The target is an intracellular proteinase inhibitor BsuPI domain-containing protein from Solirubrobacterales, possibly just one domain of it: MEGSRRGWRSACAVAAASGALAVGCGGGERQDANEPAGTFKVAVTDASFPERQSIAGSSTMRVTVRNADTRTIPDIAVTITADDAEGGGGFTSRSADAGLSDPTTPLWIVDSEPRGGGTAYVSTWALGPLPAGQTRSFVWRVTPVVAGSHTLRYRVAAGLNGRARAQTPSGDDPSGVFRVMVSRTPPQATVDPKTGDVVTASP

The starting design is a 79-residue minibinder: MLSEEERLEFFKERFDELKDEAEELREKAEEEGDPKKLALVEKILDYFEDFGEAESADEMQDSVQAGKNLIEALEKAYG

Here is the predicted structure of the unmutated complex.
Amino acid sequence: MEGSRRGWRSACAVAAASGALAVGCGGGERQDANEPAGTFKVAVTDASFPERQSIAGSSTMRVTVRNADTRTIPDIAVTITADDAEGGGGFTSRSADAGLSDPTTPLWIVDSEPRGGGTAYVSTWALGPLPAGQTRSFVWRVTPVVAGSHTLRYRVAAGLNGRARAQTPSGDDPSGVFRVMVSRTPPQATVDPKTGDVVTASP
Amino acid sequence: MLSEEERLEFFKERFDELKDEAEELREKAEEEGDPKKLALVEKILDYFEDFGEAESADEMQDSVQAGKNLIEALEKAYG
């Protein structure tokens, strides 16, 4: 909701107001003011997250994207939302603006997020420019804290500000769904034979 | 050696100790004014409220380790 930019569709309608004015020389440029408009071709080459998990048992989500366009994607980004979390995300970026009054309800603890990928937007990570033909992986290590059936959705974008859009080469949205069952039965504990400590059994 | 009842009581005591630790983390998150951390701690406390009863020592042991895992994950994320 907060990530929606009115200018996205108005940018298309305001083509006549664009371009000719050097008005930007009088005001500080926002980073989004330099984002090239247009649609960039992306391919999601891997999207994985375990369908069966246990409360308190950590796992990895991976979304791998390739620039299938001939131009550099200005800022490759992924948003994660959850159907049963108010505000759209079951993962909350640590860098999200603390001034937002009601962050999304967390369903997972994000143990580690894509390195250097935090943004001010809730549940959105961006890994910067992606040159033509190059591949970038978004990797989260997460621990579920709410049992039950959850539906997570990912969506790939080519920029944070609505000007640079992403499509698959066939013209579809570069998005997908993970349907996850988080069991109330926690992972079995074992004893580490070297230390004698009780540890979680690792898959 | 220890009976099933003694093992169960031992793990219930460990579970209660972890719950107390989570309550301390909530107090700290409130003092720090970090609403994201606080929201996570509240979910961890919901776990401790919901999972404090088991019929066997092995189940209670698993619940203790899960509680420990949640606290460690929070500290890794915000430590």
């Amino acid at each position: 909701m907060e990530g929606s930019r009115r200018g996205w569709r108005s940018a298309c309608a305001v083509a006549a107001a664009s371009g000719a004015l050097a008005v930007g020389c009088g005001g500080g440029e926002r980073q989004d003011a330099n984002e090239p408009a247009g649609t960039f071709k992306v391919a999601v080459t891997d999207a994985s997250f375990p369908e069966r998990q246990s409360i308190a048992g950590s796992s990895t989500m991976r979304v791998t994207v390739r620039n299938a366009d001939t131009r550099t994607i200005p800022d490759i980004a992924v948003t994660i939302t959850a159907d049963d979390a108010e505000g759209g995300g079951g993962f909350t970026s640590r860098s999200a603006d603390a001034g937002l009054s009601d962050p999304t309800t967390p369903l997972w603890i994000v143990d580690s997020e894509p390195r250097g990928g935090g943004t001010a937007y809730v549940s959105t990570w961006a890994l910067g420019p992606l040159p033509a033909g190059q591949t970038r992986s978004f990797v989260w290590r997460v621990t579920p804290v709410v049992a039950g059936s959850h539906t997570l959705r990912y969506r790939v974008a080519a920029g944070l500000n609505g000007r640079a859009r992403a499509q698959t080469p066939s013209g579809d949205d570069p998005s997908g769904v993970f349907r996850v069952m988080v069991s109330r039965t926690p992972p079995q504990a074992t004893v580490d034979p070297k230390t004698g400590d009780v540890v979680t059994a690792s898959p | 050696m220890l009976s099933e009842e003694e093992r169960l009581e031992f793990f219930k005591e460990r579970f209660d100790e972890l719950k107390d630790e989570a309550e301390e983390l909530r107090e700290k998150a409130e003092e720090e004014g970090d609403p994201k951390k606080l929201a996570l701690v509240e979910k961890i406390l919901d776990y401790f409220e919901d999972f404090g009863e088991a019929e066997s020592a092995d189940e209670m042991q698993d619940s203790v380790q899960a509680g420990k895992n949640l606290i460690e994950a929070l500290e890794k994320a915000y430590g």

The binder's helix 2 lies against target Thr92, Pro106, Ile109, Val145 and Ile55, and the following loop meets target Arg184. Helix 3 runs from target Ala189 and Pro186, past Ala56 and Ile109, to Arg94. All structures and outcomes here are computed rather than measured, and real binding may differ. Each variant is built on and compared with the baseline, the best design so far.

## Variant 1

How does binding shift, if at all, with p.Gln65Tyr + p.Ala73Leu?

Result: Predicted binding shifts sharply downward. On helix 3, Tyr65 adds target Pro187 and Thr200 to glutamine's contacts, while Leu73 keeps alanine's partners, target Ile109 and Thr143. The binder moves, perhaps to accommodate the bulk, and its Lys36 loses its hydrogen bonds to the target backbone.

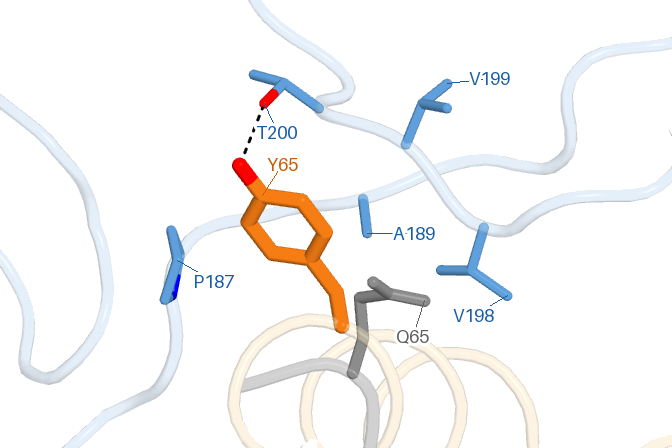
The p.Gln65Tyr swap, old side chain gray and new orange, with target Pro187, Ala189 and Thr200 in blue. Throughout, dashed lines are the polar contacts of just the one model drawn; some don't hold up in repeat predictions, and the text doesn't count them.

## Variant 2

Which direction does binding take with p.Ala66Trp + p.Leu70Tyr?

Result: Steeply downward, in the prediction. In the baseline's helix 3, Ala66 rests on target Pro186, and Leu70 on target Ala56 and Val145. The variant cannot be placed reliably, suggesting that one or both rings lack room.

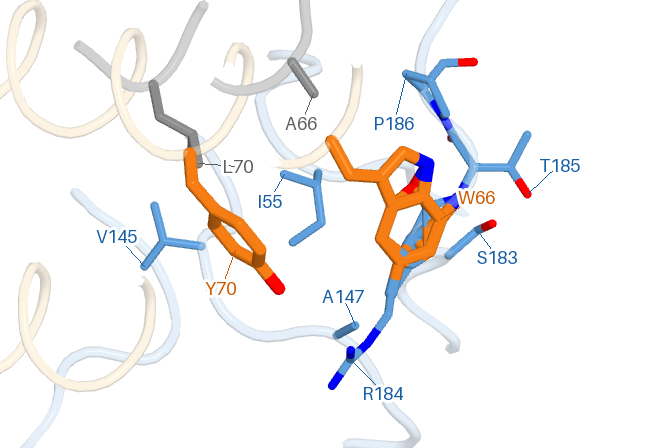
Swaps p.Ala66Trp + p.Leu70Tyr with target Ile55, Val145 and Pro186.

## Variant 3

Can I order p.Asp62Glu + p.Gln65Lys without losing binding?

Result: No, binding is expected to drop greatly. On helix 3, Glu62 loses aspartate's hydrogen bond to the target's Ala189 backbone. Lys65 gives up glutamine's packing against target Ala189, Val198 and Val199, a nonpolar patch that may suit a charge poorly.

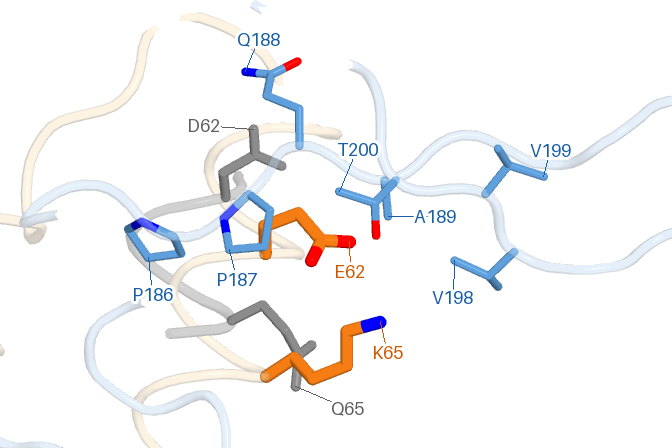
Swaps p.Asp62Glu + p.Gln65Lys with target Ala189, Val198 and Val199.

## Variant 4

Does p.Phe51Asp + p.Leu74Ile damage binding?

Result: It does; modelled binding suffers. The binder loop's Phe51 lies against target Ile55 and Arg184, whereas Asp51 finds no lasting partner. Binder position 74 only grazes target Ile109 either way, so the lost ring is the likelier cause.

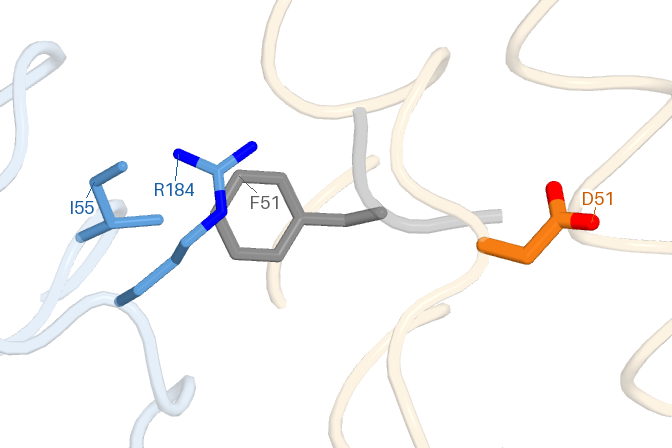
The p.Phe51Asp swap with target Ile55 and Arg184.

## Variant 5

How does binding shift, if at all, with p.Ala73Val + p.Ala77Glu?

Result: It is predicted to shift far downward. In the baseline's helix 3, Ala73 meets target Ile109 and Thr143, and Ala77's backbone hydrogen-bonds to target Arg94. No dependable complex emerges, so crowding by branched valine is only a possibility.

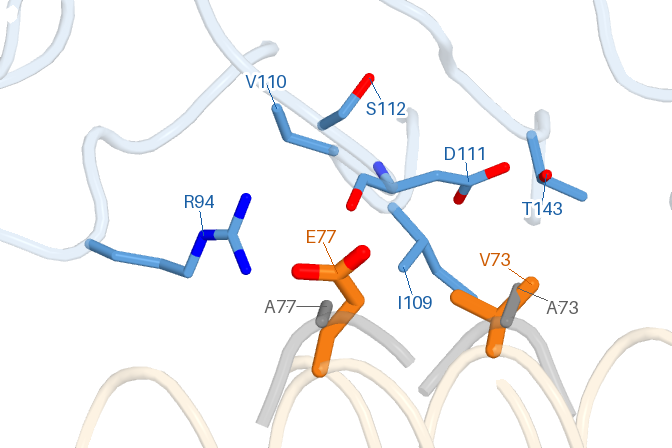
Swaps p.Ala73Val + p.Ala77Glu, overlaid on the baseline pose, with target Arg94, Ile109 and Thr143.

## Variant 6

Which direction does binding take with p.Ala39Arg + p.Tyr47His?

Result: Upward: predicted binding improves. On helix 2, His47 keeps tyrosine's contact with target Ile55 and adds packing and a backbone hydrogen bond at target Val145. Arg39 trades alanine's contact with target Pro106 for a light brush along target residues 102–105. Either swap could be responsible, and both enter the baseline.

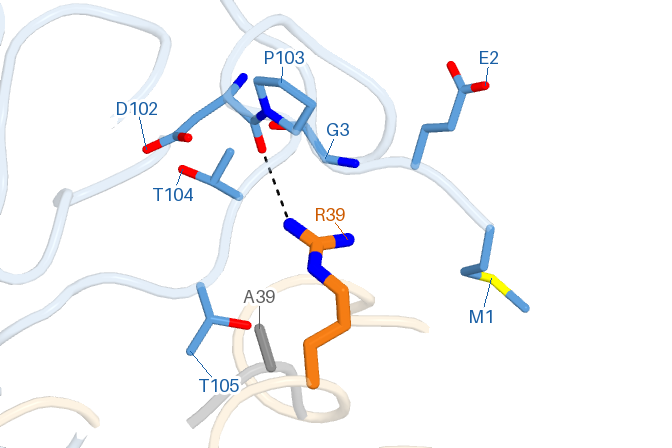
The p.Ala39Arg swap with target Asp102, Pro103, Thr104 and Thr105.

## Variant 7

Can I order p.Lys36Gln + p.His47Phe without losing binding?

Result: Yes, binding is expected to improve. On helix 2, Lys36 by now only skims target Asp102. Gln36, whose amide both donates and accepts hydrogen bonds, bonds to target Thr92 and the Thr104 backbone. Phe47 keeps target Ile55 but releases Val145. Both swaps carry forward.

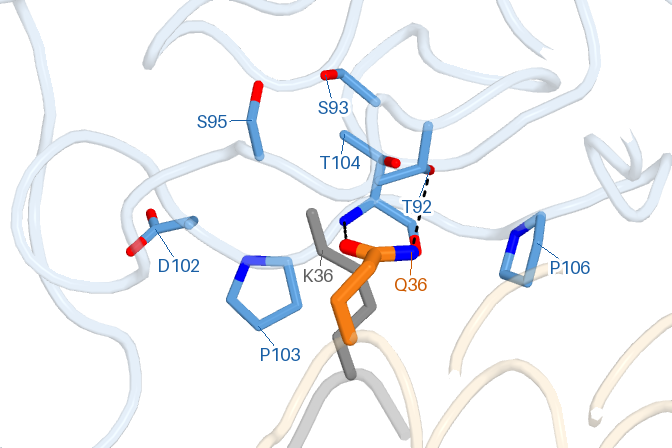
The p.Lys36Gln swap with target Thr92, Pro103 and Thr104.

## Variant 8

Does p.Phe51Val + p.Ala77Ile damage binding?

Result: It does; computed binding weakens. Ile77 adds packing that alanine lacks, against target Thr92, Ser93 and Ile109. Val51, however, loses phenylalanine's contacts with target Ile55, Arg184 and Pro186, which may outweigh that gain.

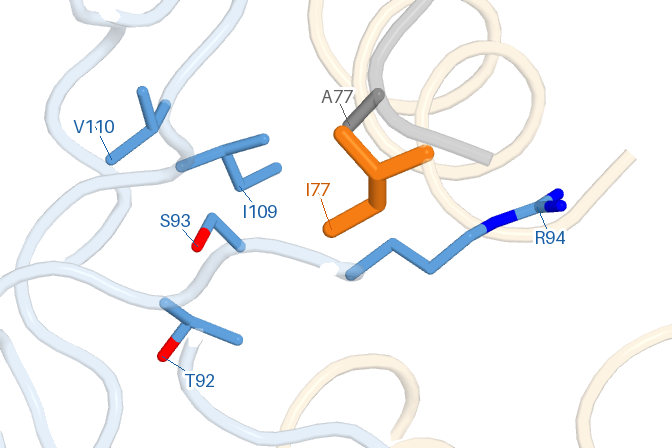
The p.Ala77Ile swap with target Thr92, Ser93 and Ile109.

## Variant 9

How does binding shift, if at all, with p.Phe51His + p.Tyr78Phe?

Result: Predicted binding shifts upward. His51 leaves target Ile55 but keeps Pro186 and hydrogen-bonds to the target's Arg184 backbone. Near the binder's end, Tyr78 hardly reaches target Arg94, while Phe78 settles against target Thr92, Ser93 and Arg94, perhaps fitting better without the hydroxyl. Both swaps join the baseline.

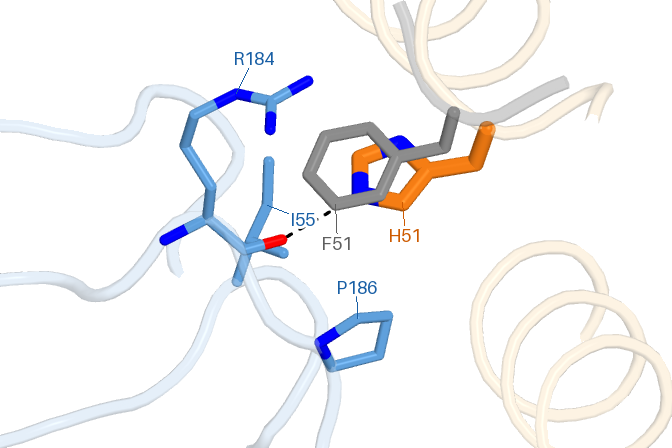
The p.Phe51His swap with target Ile55, Arg184 and Pro186.

## Variant 10

Which direction does binding take with p.Arg39Gln + p.Leu40Pro?

Result: Downward: modelled binding deteriorates severely. The baseline's Arg39 lines target Pro103, Thr104 and Pro106, and its Leu40 covers target Thr92, Pro106 and Ile109. The variant has no trustworthy placement, plausibly because proline disrupts helix 2.

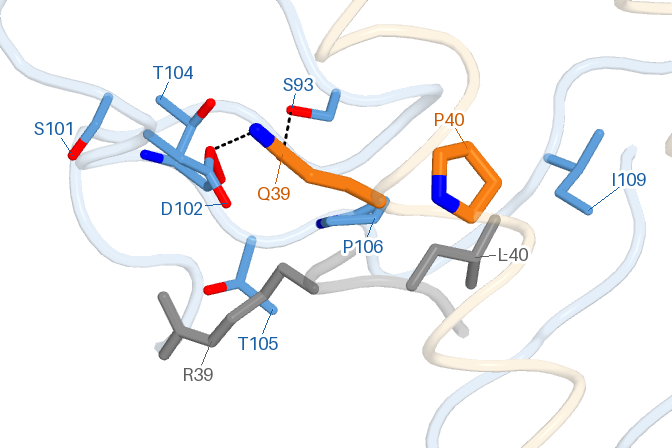
Swaps p.Arg39Gln + p.Leu40Pro with target Thr104, Pro106 and Ile109.

## Variant 11

Can I order p.Asn69Phe + p.Phe78Pro without losing binding?

Result: No, a large drop is predicted. On helix 3, Phe69 touches target Ala201 but cannot replace asparagine's hydrogen bond to the target's Ala56 backbone. Pro78 retains little of phenylalanine's contact with target residues 92–94. Both losses may matter.

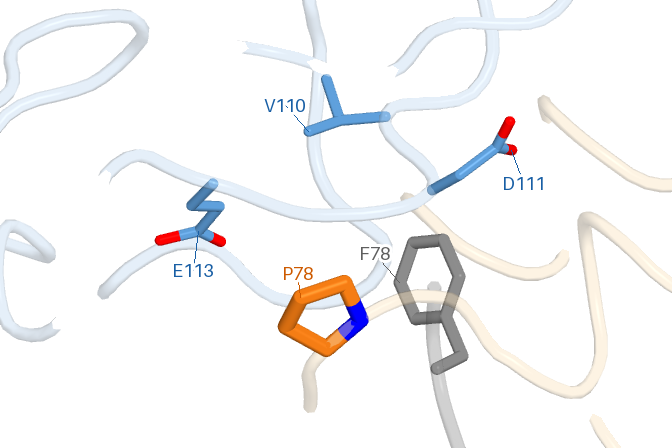
The p.Phe78Pro swap, baseline overlaid on the new pose, with target Val110, Asp111 and Glu113.

## Variant 12

Does p.His51Met + p.Asn69Phe damage binding?

Result: It does; predicted binding suffers badly. Nonpolar side chains replace two that hydrogen-bond to the target backbone, His51 at target Arg184 and Asn69 at target Ala56. That may explain the drop, though the variant's position is too uncertain to check.

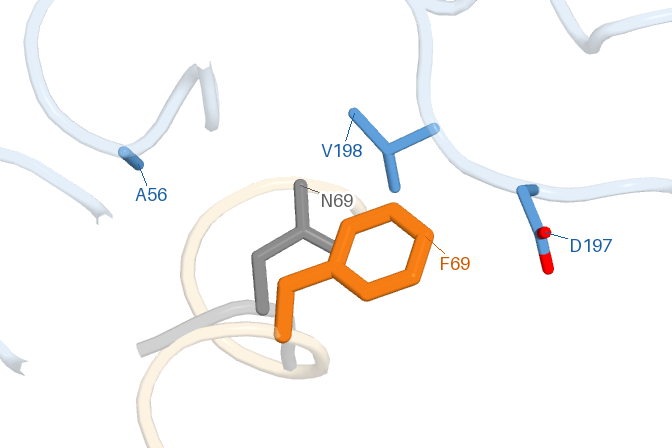
The p.Asn69Phe swap, overlaid on the baseline pose, with target Ala56, Asp197 and Val198.

## Variant 13

How does binding shift, if at all, with p.Ala73Arg + p.Phe78Asn?

Result: Computed binding shifts far downward. Arg73 keeps alanine's contact with target Ile109 and gains a salt bridge to target Asp111, but binder Asn69 and Leu70 lose contacts, hinting at crowding. Asn78 abandons the ring's site on target residues 92–94.

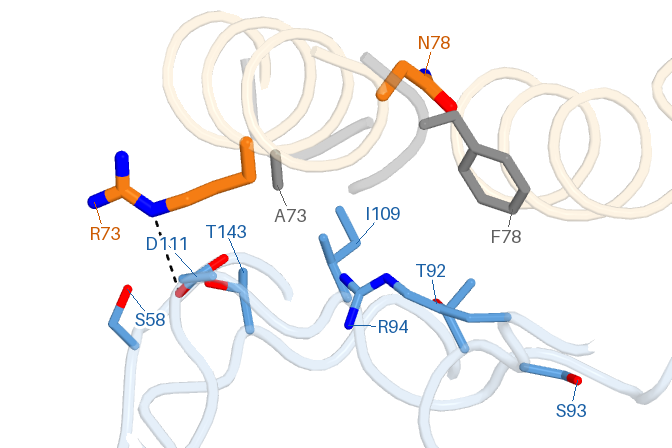
Swaps p.Ala73Arg + p.Phe78Asn with target Arg94, Ile109 and Asp111.

## Variant 14

Which direction does binding take with p.Leu40Met + p.Leu70Lys?

Result: Sharply downward, in the prediction. Both leucines cover largely nonpolar surface, and the variant finds no convincing fit. Burying lysine's charge against target Ala56 and Val145 is probably costly, although methionine may contribute.

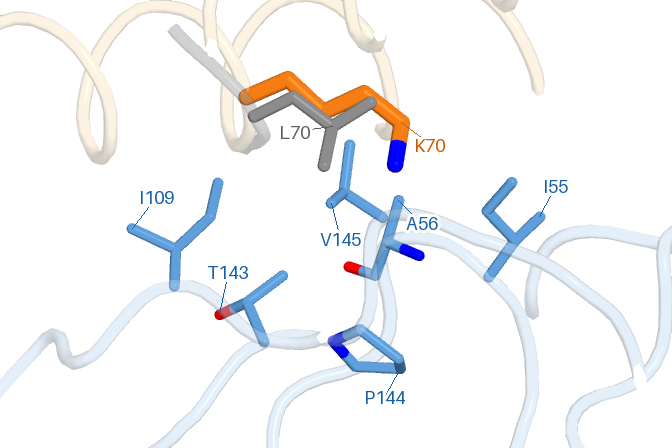
The p.Leu70Lys swap, overlaid on the baseline pose, with target Ala56 and Val145.

## Variant 15

Can I order p.Ala73Ser + p.Lys76Gln without losing binding?

Result: Yes, binding is expected to hold roughly steady. Small Ser73 stays against target Ile109 and adds hydrogen bonds to target Asp111 and Thr143. A helical turn away, Gln76 mostly loses lysine's contact with that aspartate. The effects may cancel, and neither swap is kept.

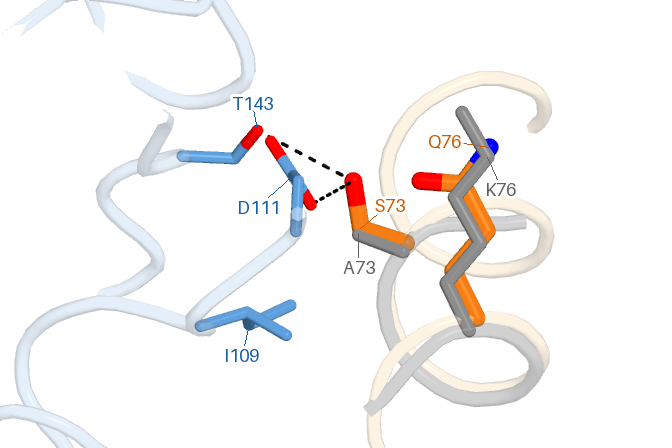
Swaps p.Ala73Ser + p.Lys76Gln with target Ile109, Asp111 and Thr143.

## Variant 16

Does p.Phe47Met + p.Gln61Leu damage binding?

Result: It does; modelled binding falls steeply. Met47 still meets target Ile55. On helix 3, Leu61 turns glutamine's faint touch on target Ala189 into packing against Ala189 and Val198. These contacts do not explain the decline.

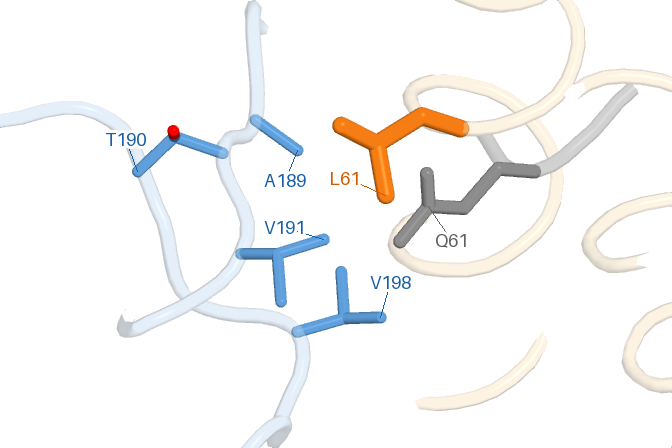
The p.Gln61Leu swap with target Ala189 and Val198.

## Variant 17

How does binding shift, if at all, with p.Ala66Met + p.Phe78Met?

Result: Predicted binding shifts strongly downward. With no reliable complex to inspect, the reasons are tentative: Met66 may overfill alanine's place against target Pro186, and Met78 may poorly replace the flat ring beside target residues 92–94.

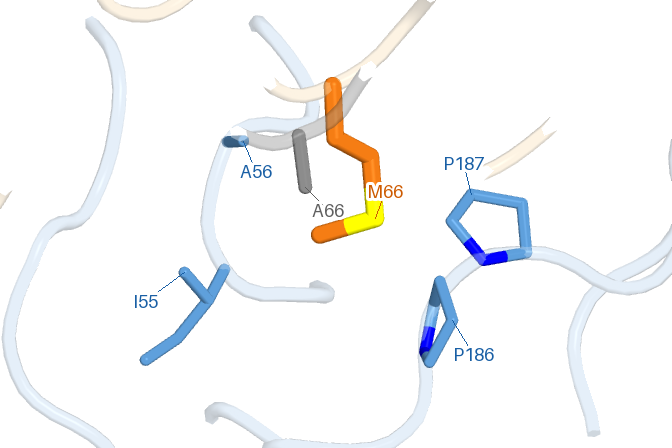
The p.Ala66Met swap with target Ile55, Ala56 and Pro186.

## The resulting design

Variant 9 is the best overall, with far better predicted binding than the start. It carries p.Lys36Gln + p.Ala39Arg + p.Tyr47Phe + p.Phe51His + p.Tyr78Phe.

Its sequence is: MLSEEERLEFFKERFDELKDEAEELREKAEEEGDPQKLRLVEKILDFFEDHGEAESADEMQDSVQAGKNLIEALEKAFG

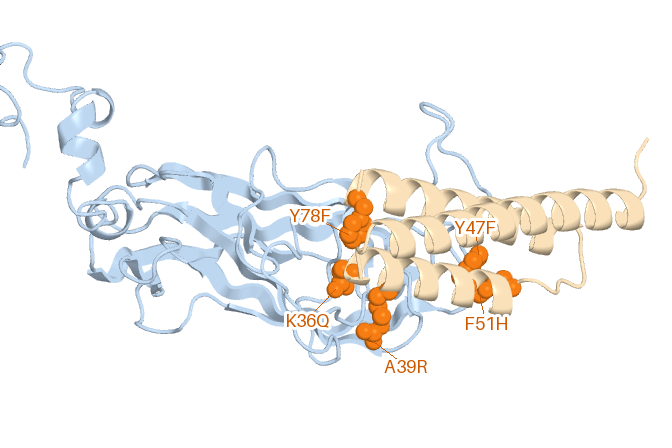
The whole final complex, target pale blue and binder pale orange, with side chains that differ from the start as orange spheres.

## What this target wants

Every swap comes paired, so preferences at single positions are inferences. On binder helix 2, the predictions favor Gln36 and Arg39 hydrogen-bonding to the target's Thr104 backbone, leucine at 40 against target Pro106 and Ile109, and an aromatic ring at 47 against target Ile55. In the binder's loop, they favor a ring at 51, with histidine also bonding to the target's Arg184 backbone.

On helix 3, they favor Asp62 and Asn69 as hydrogen-bond partners for the target backbone, small side chains at 66 and 73, leucine at 70 against target Ala56 and Val145, and phenylalanine at 78 along target residues 92–94.

They disfavor bulk at binder positions 66 and 73, tyrosine or lysine at 65 and 70, phenylalanine at 69, proline at 40, and loss of the rings at 47, 51 and 78.